Biochemist: Which surface does the binder cover? The target is a DUF2442 domain-containing protein from unclassified Spirochaetota, and the binder is a nanobody, numbered sequentially rather than by an antibody scheme.

Target: MLKIKDIKWVNGYKIKVLFDGNNEKICDLSDFLEKGDFVELKDISLFKQFRNTGLSIEWPNELDLSSDTLFYIGN

Starting nanobody: EVQLQASGGGLVQPGGSLRLSCAASGISIDVHRMSWYRQAPGKQREVVATITPRNRPYYQDSVEGRFTISRDMAKNTVYLQMNSLKPEDTAVYFCNAKDRTAGRISYWGQGTQVTVSS

Predicted complex (target, then binder):
Amino acid sequence: MLKIKDIKWVNGYKIKVLFDGNNEKICDLSDFLEKGDFVELKDISLFKQFRNTGLSIEWPNELDLSSDTLFYIGN
Amino acid sequence: EVQLQASGGGLVQPGGSLRLSCAASGISIDVHRMSWYRQAPGKQREVVATITPRNRPYYQDSVEGRFTISRDMAKNTVYLQMNSLKPEDTAVYFCNAKDRTAGRISYWGQGTQVTVSS
């Protein structure tokens, strides 16, 4: 239902997410990087290797965050 | 013994192309996350392309559309096709293999130099 049209890297661990319906949010993912498999994404070059699946953001280490999560944490 | 042999580097003019090869022995590339990293002088090593065991490619945004990572399972070899090369792509390129699980075991190849200059 909540579709992601585009994801752009902003700076640091922040991404700009354009949702369907022209809603755009800035998501700061730095708090996620302190736990579990997200720690690997502190390597900024790996963090920037994300992919938009249409309903989530995915990274090469098989982590993802759902569109609903991104909408909730976004500003 | 695990070995990753990277080759195919060289000197090329801006706009040119190169194909890097990473021949693996001692592991099967189909069960490892395979990546190309690069390191320019004075800079930190960075990942530029990754292909997962499920054959999903990922790219750094600065190379997406210009670089293509692929695998030849019969040759146990990973490739990086680099098109539309720019001076900013100048670096030593390294092949890396990681266990499927969160990068627990990592193997590195020796680098191959790519130089983009007129």

Structural biologist: The modelled site spans helical turns, strands and connecting loops. Every structure and outcome here comes from computing and comparing predicted complexes, with nothing measured.

Biochemist: Suppose someone swaps in R33I+K98F, in CDR1 and CDR3. Is that an upgrade?

Structural biologist: The starting nanobody has no reliable placement, so its contacts are unknown. The prediction is a downgrade. Trading two positive charges for hydrophobic groups leaves the docking uncertain.

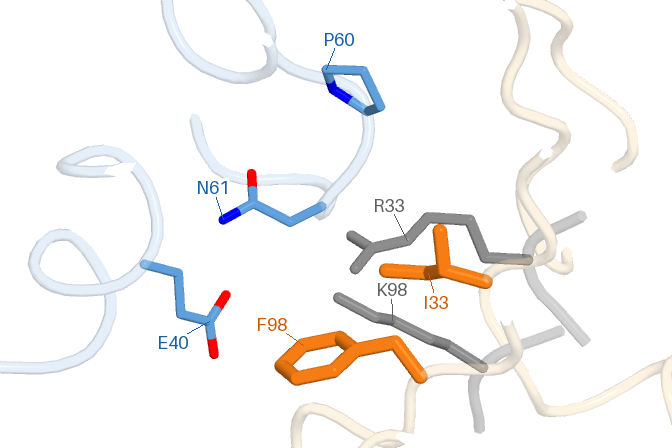
R33I+K98F with target Glu40, Pro60 and Asn61; old side chains are gray, new ones orange and target residues blue. Each close-up shows one of several predicted models, with close polar atoms joined by dashes; the discussion ignores those that don't recur across predictions.

Biochemist: A colleague thinks R33H+R56E, in CDR1 and CDR2, has poorer predicted binding than the start. Is that true?

Structural biologist: Yes, predicted binding is poorer. Two arginines go and an acid arrives, but no trustworthy contacts explain the drop.

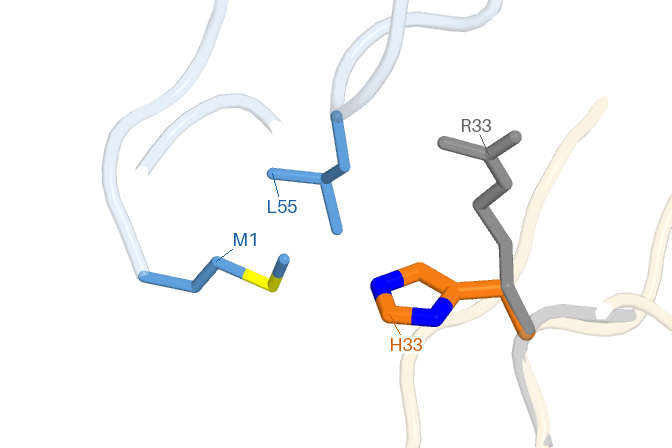
R33H with target Met1 and Leu55, the old binder overlaid on the new pose.

Biochemist: Does P57D+Y58I, in CDR2, bring stronger predicted binding?

Structural biologist: No, modelled binding weakens. A rigid proline and an aromatic ring go together, and the placement stays unresolved.

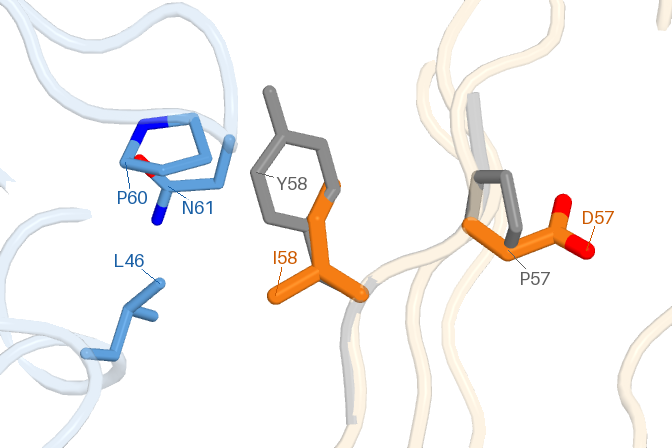
P57D+Y58I with target Leu46, Pro60 and Asn61, the old binder overlaid on the new pose.

Biochemist: Is P57A+Y59N, in the same loop, likely to hurt?

Structural biologist: No, the predicted interaction stays about the same, still without a settled orientation. The start remains the current lead.

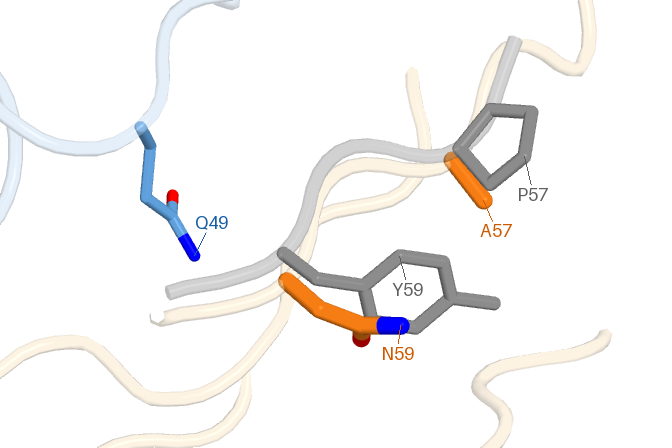
P57A+Y59N with target Gln49.

Biochemist: Would Y58L+R100Y+A102R, spanning CDR2 and CDR3, be an upgrade?

Structural biologist: No, a computed downgrade. It relocates a tyrosine and a positive charge, with no dependable complex to show why that fails.

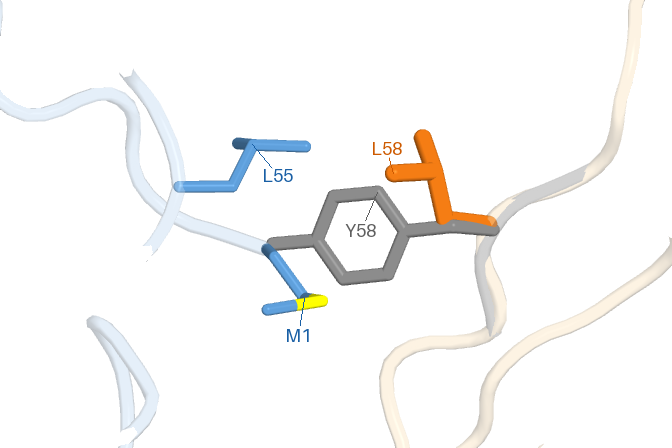
Y58L with target Met1 and Leu55, the old binder overlaid on the new pose.

Biochemist: My colleague thinks R33I+P57T+Y59A has weaker modelled binding than the start. Do you agree?

Structural biologist: No, it is predicted to bind far more strongly, and becomes the current lead. The nanobody now docks in a defined way, with Ile33 against target Asn61 and Glu62. Its Thr57 makes no consistent contact, and Ala59 only grazes target Gln49. R33I also appears in a losing mutant, so the CDR2 changes may help that loop settle, though no mutation is isolated.

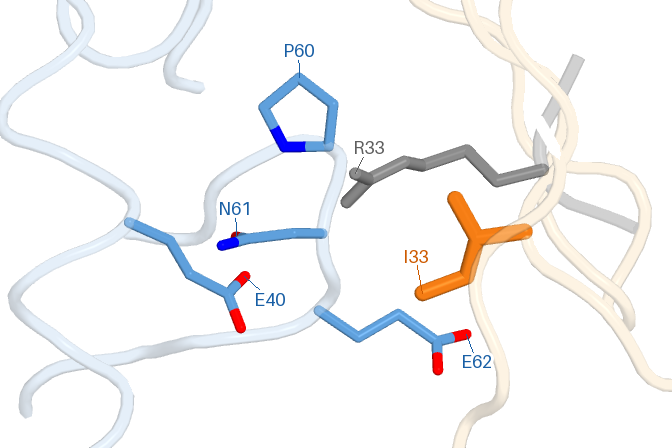
R33I with target Glu40, Pro60, Asn61 and Glu62.

Biochemist: On that lead, does I33L+T50M+Y58F strengthen computed binding?

Structural biologist: Besides Ile33, this alters binder Thr50, resting on target Pro60, and binder Tyr58, which lies against target Arg51, Trp59 and Pro60 and hydrogen-bonds to Glu58. Predicted binding weakens sharply, and the defined docking disappears. Methionine may crowd the proline, while phenylalanine lacks tyrosine's hydrogen-bonding hydroxyl.

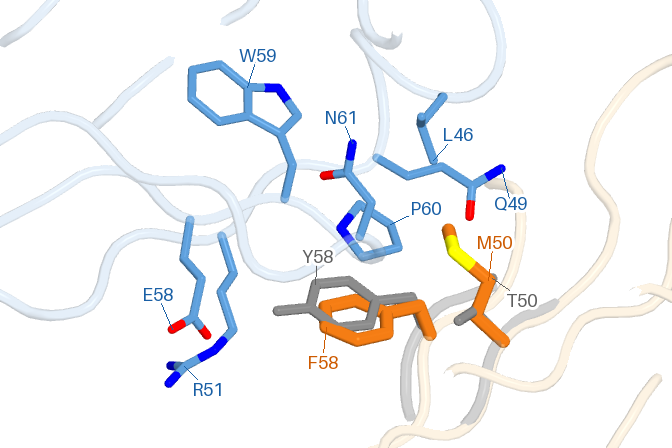
T50M+Y58F overlaid on the earlier pose, with target Arg51, Glu58, Trp59 and Pro60.

Biochemist: Is I33V+R54I likely to hurt?

Structural biologist: Binder Ile33 meets target Asn61 and Glu62, while Arg54 in CDR2 only brushes that glutamate. Yes, the prediction is much worse, with no reliable placement. Valine may be too short to fill the space, or losing a positive charge near an acid may matter.

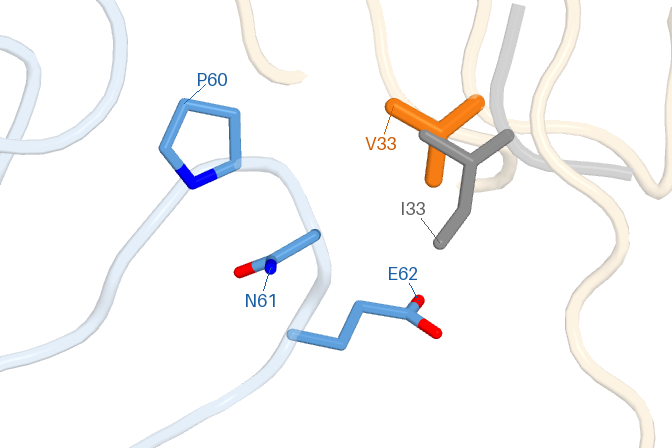
I33V with target Pro60, Asn61 and Glu62.

Biochemist: Suppose we take I33N+R56E+A59Q. An upgrade?

Structural biologist: Along with Ile33's packing and Ala59's glancing contact, this changes binder Arg56, which salt-bridges to target Glu58 and lies against target Arg51 despite their like charges. It is a large predicted downgrade, and the orientation becomes uncertain. The new glutamate could repel target Glu58, and asparagine gives up hydrophobic surface.

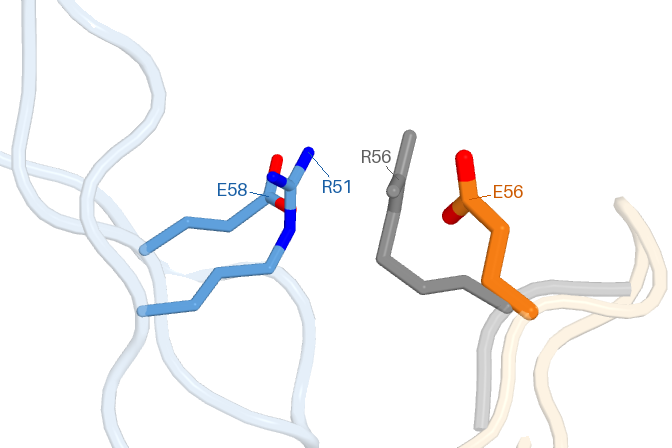
R56E overlaid on the earlier pose, with target Arg51 and Glu58.

Biochemist: Is my colleague right that I33R+A59Q+R100K has poorer predicted binding?

Structural biologist: In the lead, binder Ile33 and Arg100 both touch target Glu62, the arginine through a salt bridge, and Ala59 skims target Gln49. Yes, computed binding is poorer, though the complex stays defined. Binder Arg33 pairs with target Glu40, but Lys100 hardly reaches target Glu62, and Gln59 remains peripheral. Binder Arg104 loses target Asp37, Glu40 and Asn61, perhaps displaced by Arg33. New contacts from binder Val47, Val48 and Thr50 to target Gln49 apparently cannot compensate.

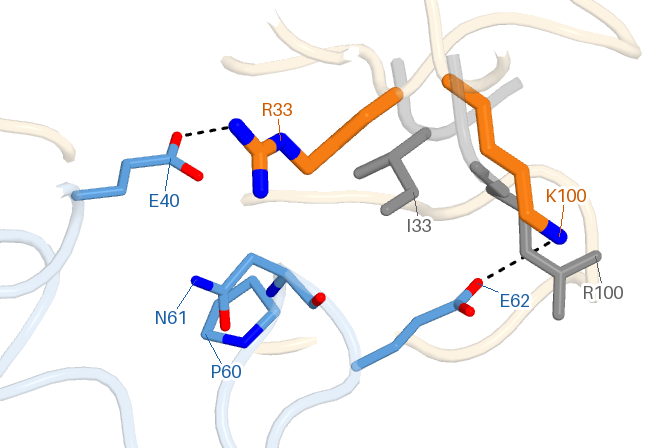
I33R+R100K with target Glu40, Pro60, Asn61 and Glu62.

Biochemist: Does T52W+A59L give stronger predicted binding than the current lead?

Structural biologist: Thr52 in CDR2 sits against target Glu62, and Ala59 is at the edge of target Gln49. No, modelled binding falls steeply, and no clear docking survives. Tryptophan may be too bulky for threonine's place, though the leucine could contribute.

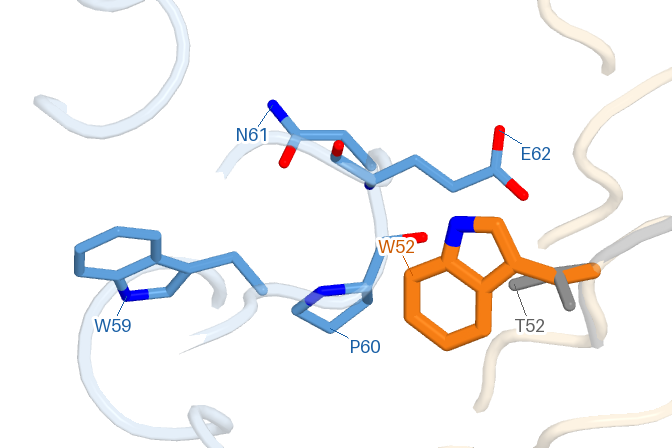
T52W overlaid on the earlier pose, with target Trp59, Pro60, Asn61 and Glu62.

Biochemist: Would P53Q+Y58F+R104H harm the interaction?

Structural biologist: Binder Pro53 grazes target Glu62, and Tyr58 hydrogen-bonds to target Glu58. In CDR3, Arg104 touches target Asp37, salt-bridges to Glu40 and hydrogen-bonds to the Asn61 backbone. Yes, the predicted harm is large, leaving the placement unresolved. Histidine, shorter and mostly neutral, probably cannot do arginine's job, and the tyrosine hydroxyl is gone too.

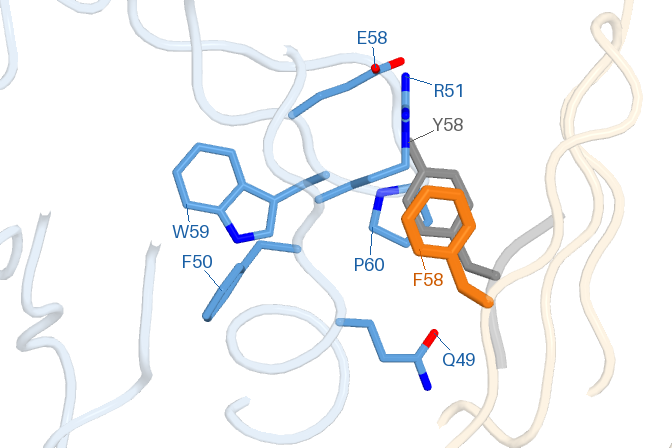
Y58F with target Arg51, Glu58, Trp59 and Pro60.

Biochemist: Would swapping in K98R+R104H be an upgrade?

Structural biologist: Binder Lys98 and Arg104 both contact target Glu40. No, it is a major computed downgrade, without a dependable pose. R104H is again suspect beside these acids, but a larger residue at 98 might also interfere.

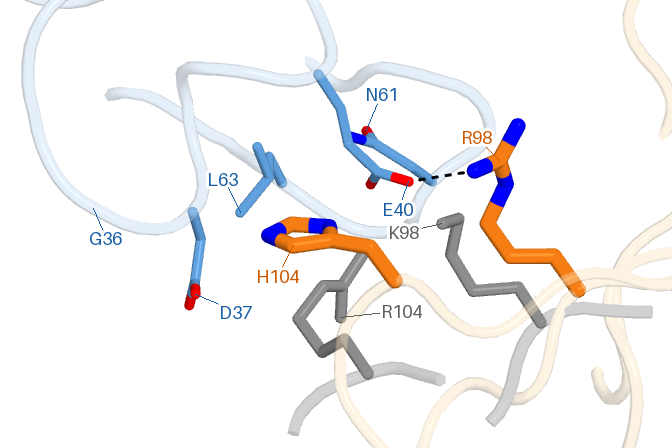
K98R+R104H with target Asp37, Glu40 and Asn61.

Biochemist: My colleague suspects I33T+Y58F weakens modelled binding. Your opinion?

Structural biologist: Binder Ile33 and Tyr58 together cover the target stretch from Glu58 to Glu62. Yes, predicted binding is far poorer, and the docking loses definition. Every mutant with Y58F fares badly, suggesting the hydroxyl matters, but threonine also offers less packing surface than isoleucine.

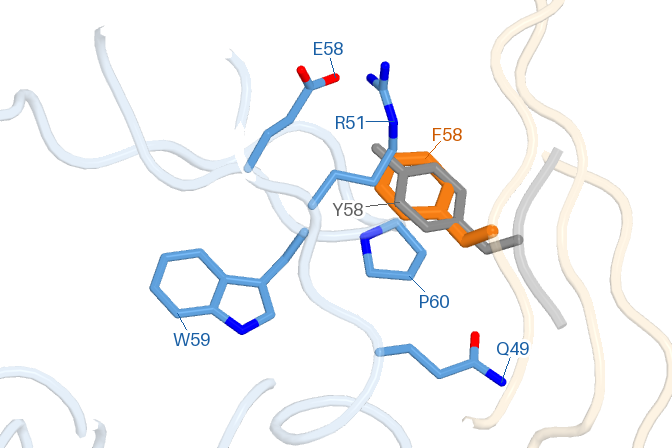
Y58F with target Gln49, Arg51, Glu58, Trp59 and Pro60.

Biochemist: Does P53R+R104K bring stronger computed binding?

Structural biologist: Binder Pro53 scarcely meets target Glu62, while Arg104 engages target Asp37, Glu40 and Asn61. Yes, stronger binding is predicted, making this the current lead. Binder Arg53 forms a salt bridge and a backbone hydrogen bond with target Glu62, and Lys104 pairs with target Asp37. Binder Arg100 leaves Glu62 for target Asp37, Leu63 and the Asn61 backbone. The positive charges seem better distributed among the acids.

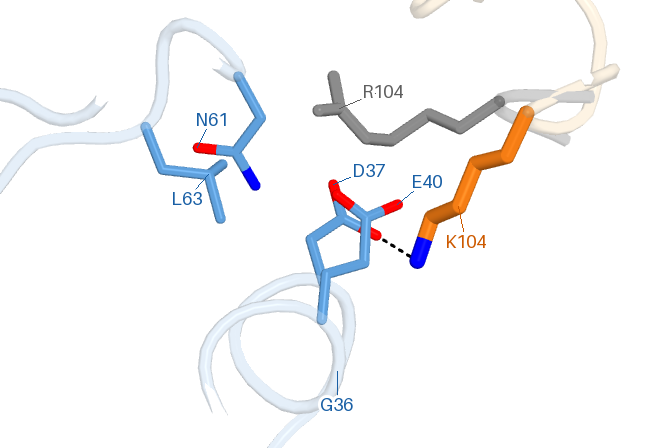
R104K with target Asp37, Glu40, Asn61 and Leu63.

Biochemist: Is adding K98F+G103S, both in CDR3, likely to hurt?

Structural biologist: Binder Lys98 now salt-bridges to target Glu40, and Gly103 has no regular partner. No, it is predicted to help, and both mutations are kept. Binder Phe98 rests against target Glu40, Ser103 makes no lasting contact, and Lys104 loses its packing on target Asp37 but retains the salt bridge. The ring may supply useful surface while binder Arg100 balances the glutamate's charge. K98F loses alongside R33I on the starting nanobody, so any benefit probably depends on context.

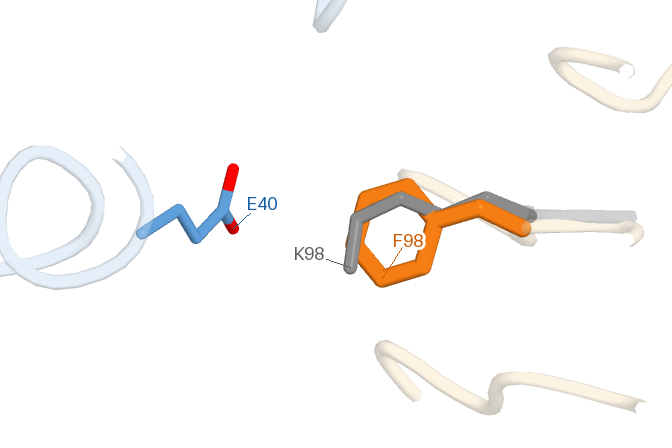
K98F with target Glu40.

Biochemist: Which design is best overall?

Structural biologist: The one carrying R33I+P53R+P57T+Y59A+K98F+G103S+R104K. Its predicted binding is far better than the start's, with moderate confidence in the interface.

Final nanobody: EVQLQASGGGLVQPGGSLRLSCAASGISIDVHIMSWYRQAPGKQREVVATITRRNRTYAQDSVEGRFTISRDMAKNTVYLQMNSLKPEDTAVYFCNAFDRTASKISYWGQGTQVTVSS

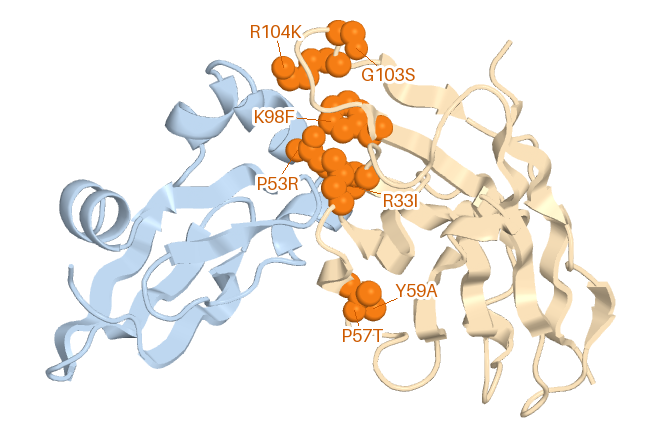
The final complex, with the target pale blue, the binder pale orange and side chains that differ from the start as orange spheres.

Biochemist: So what does this target want from a binder?

Structural biologist: The predictions favor positive side chains facing its acids: binder Arg53 at target Glu62, Arg100 at target Asp37 and Glu40, and Lys104 at target Asp37. They also favor compact packing, with binder Ile33, Thr50 and Thr52 over target Pro60 to Glu62. Binder Tyr58 covers target Arg51, Trp59 and Pro60, with binder Arg56 alongside. Framework Val47 adds backbone hydrogen bonds to target Ser45 and Gln49, and binder position 98 accepts an aromatic ring in this setting.

They disfavor mutants with bulk at binder positions 50 or 52, an acid at 56, histidine at 104, or replacements for Ile33 or Tyr58. Those mutations always come with others, so each individual warning is an inference.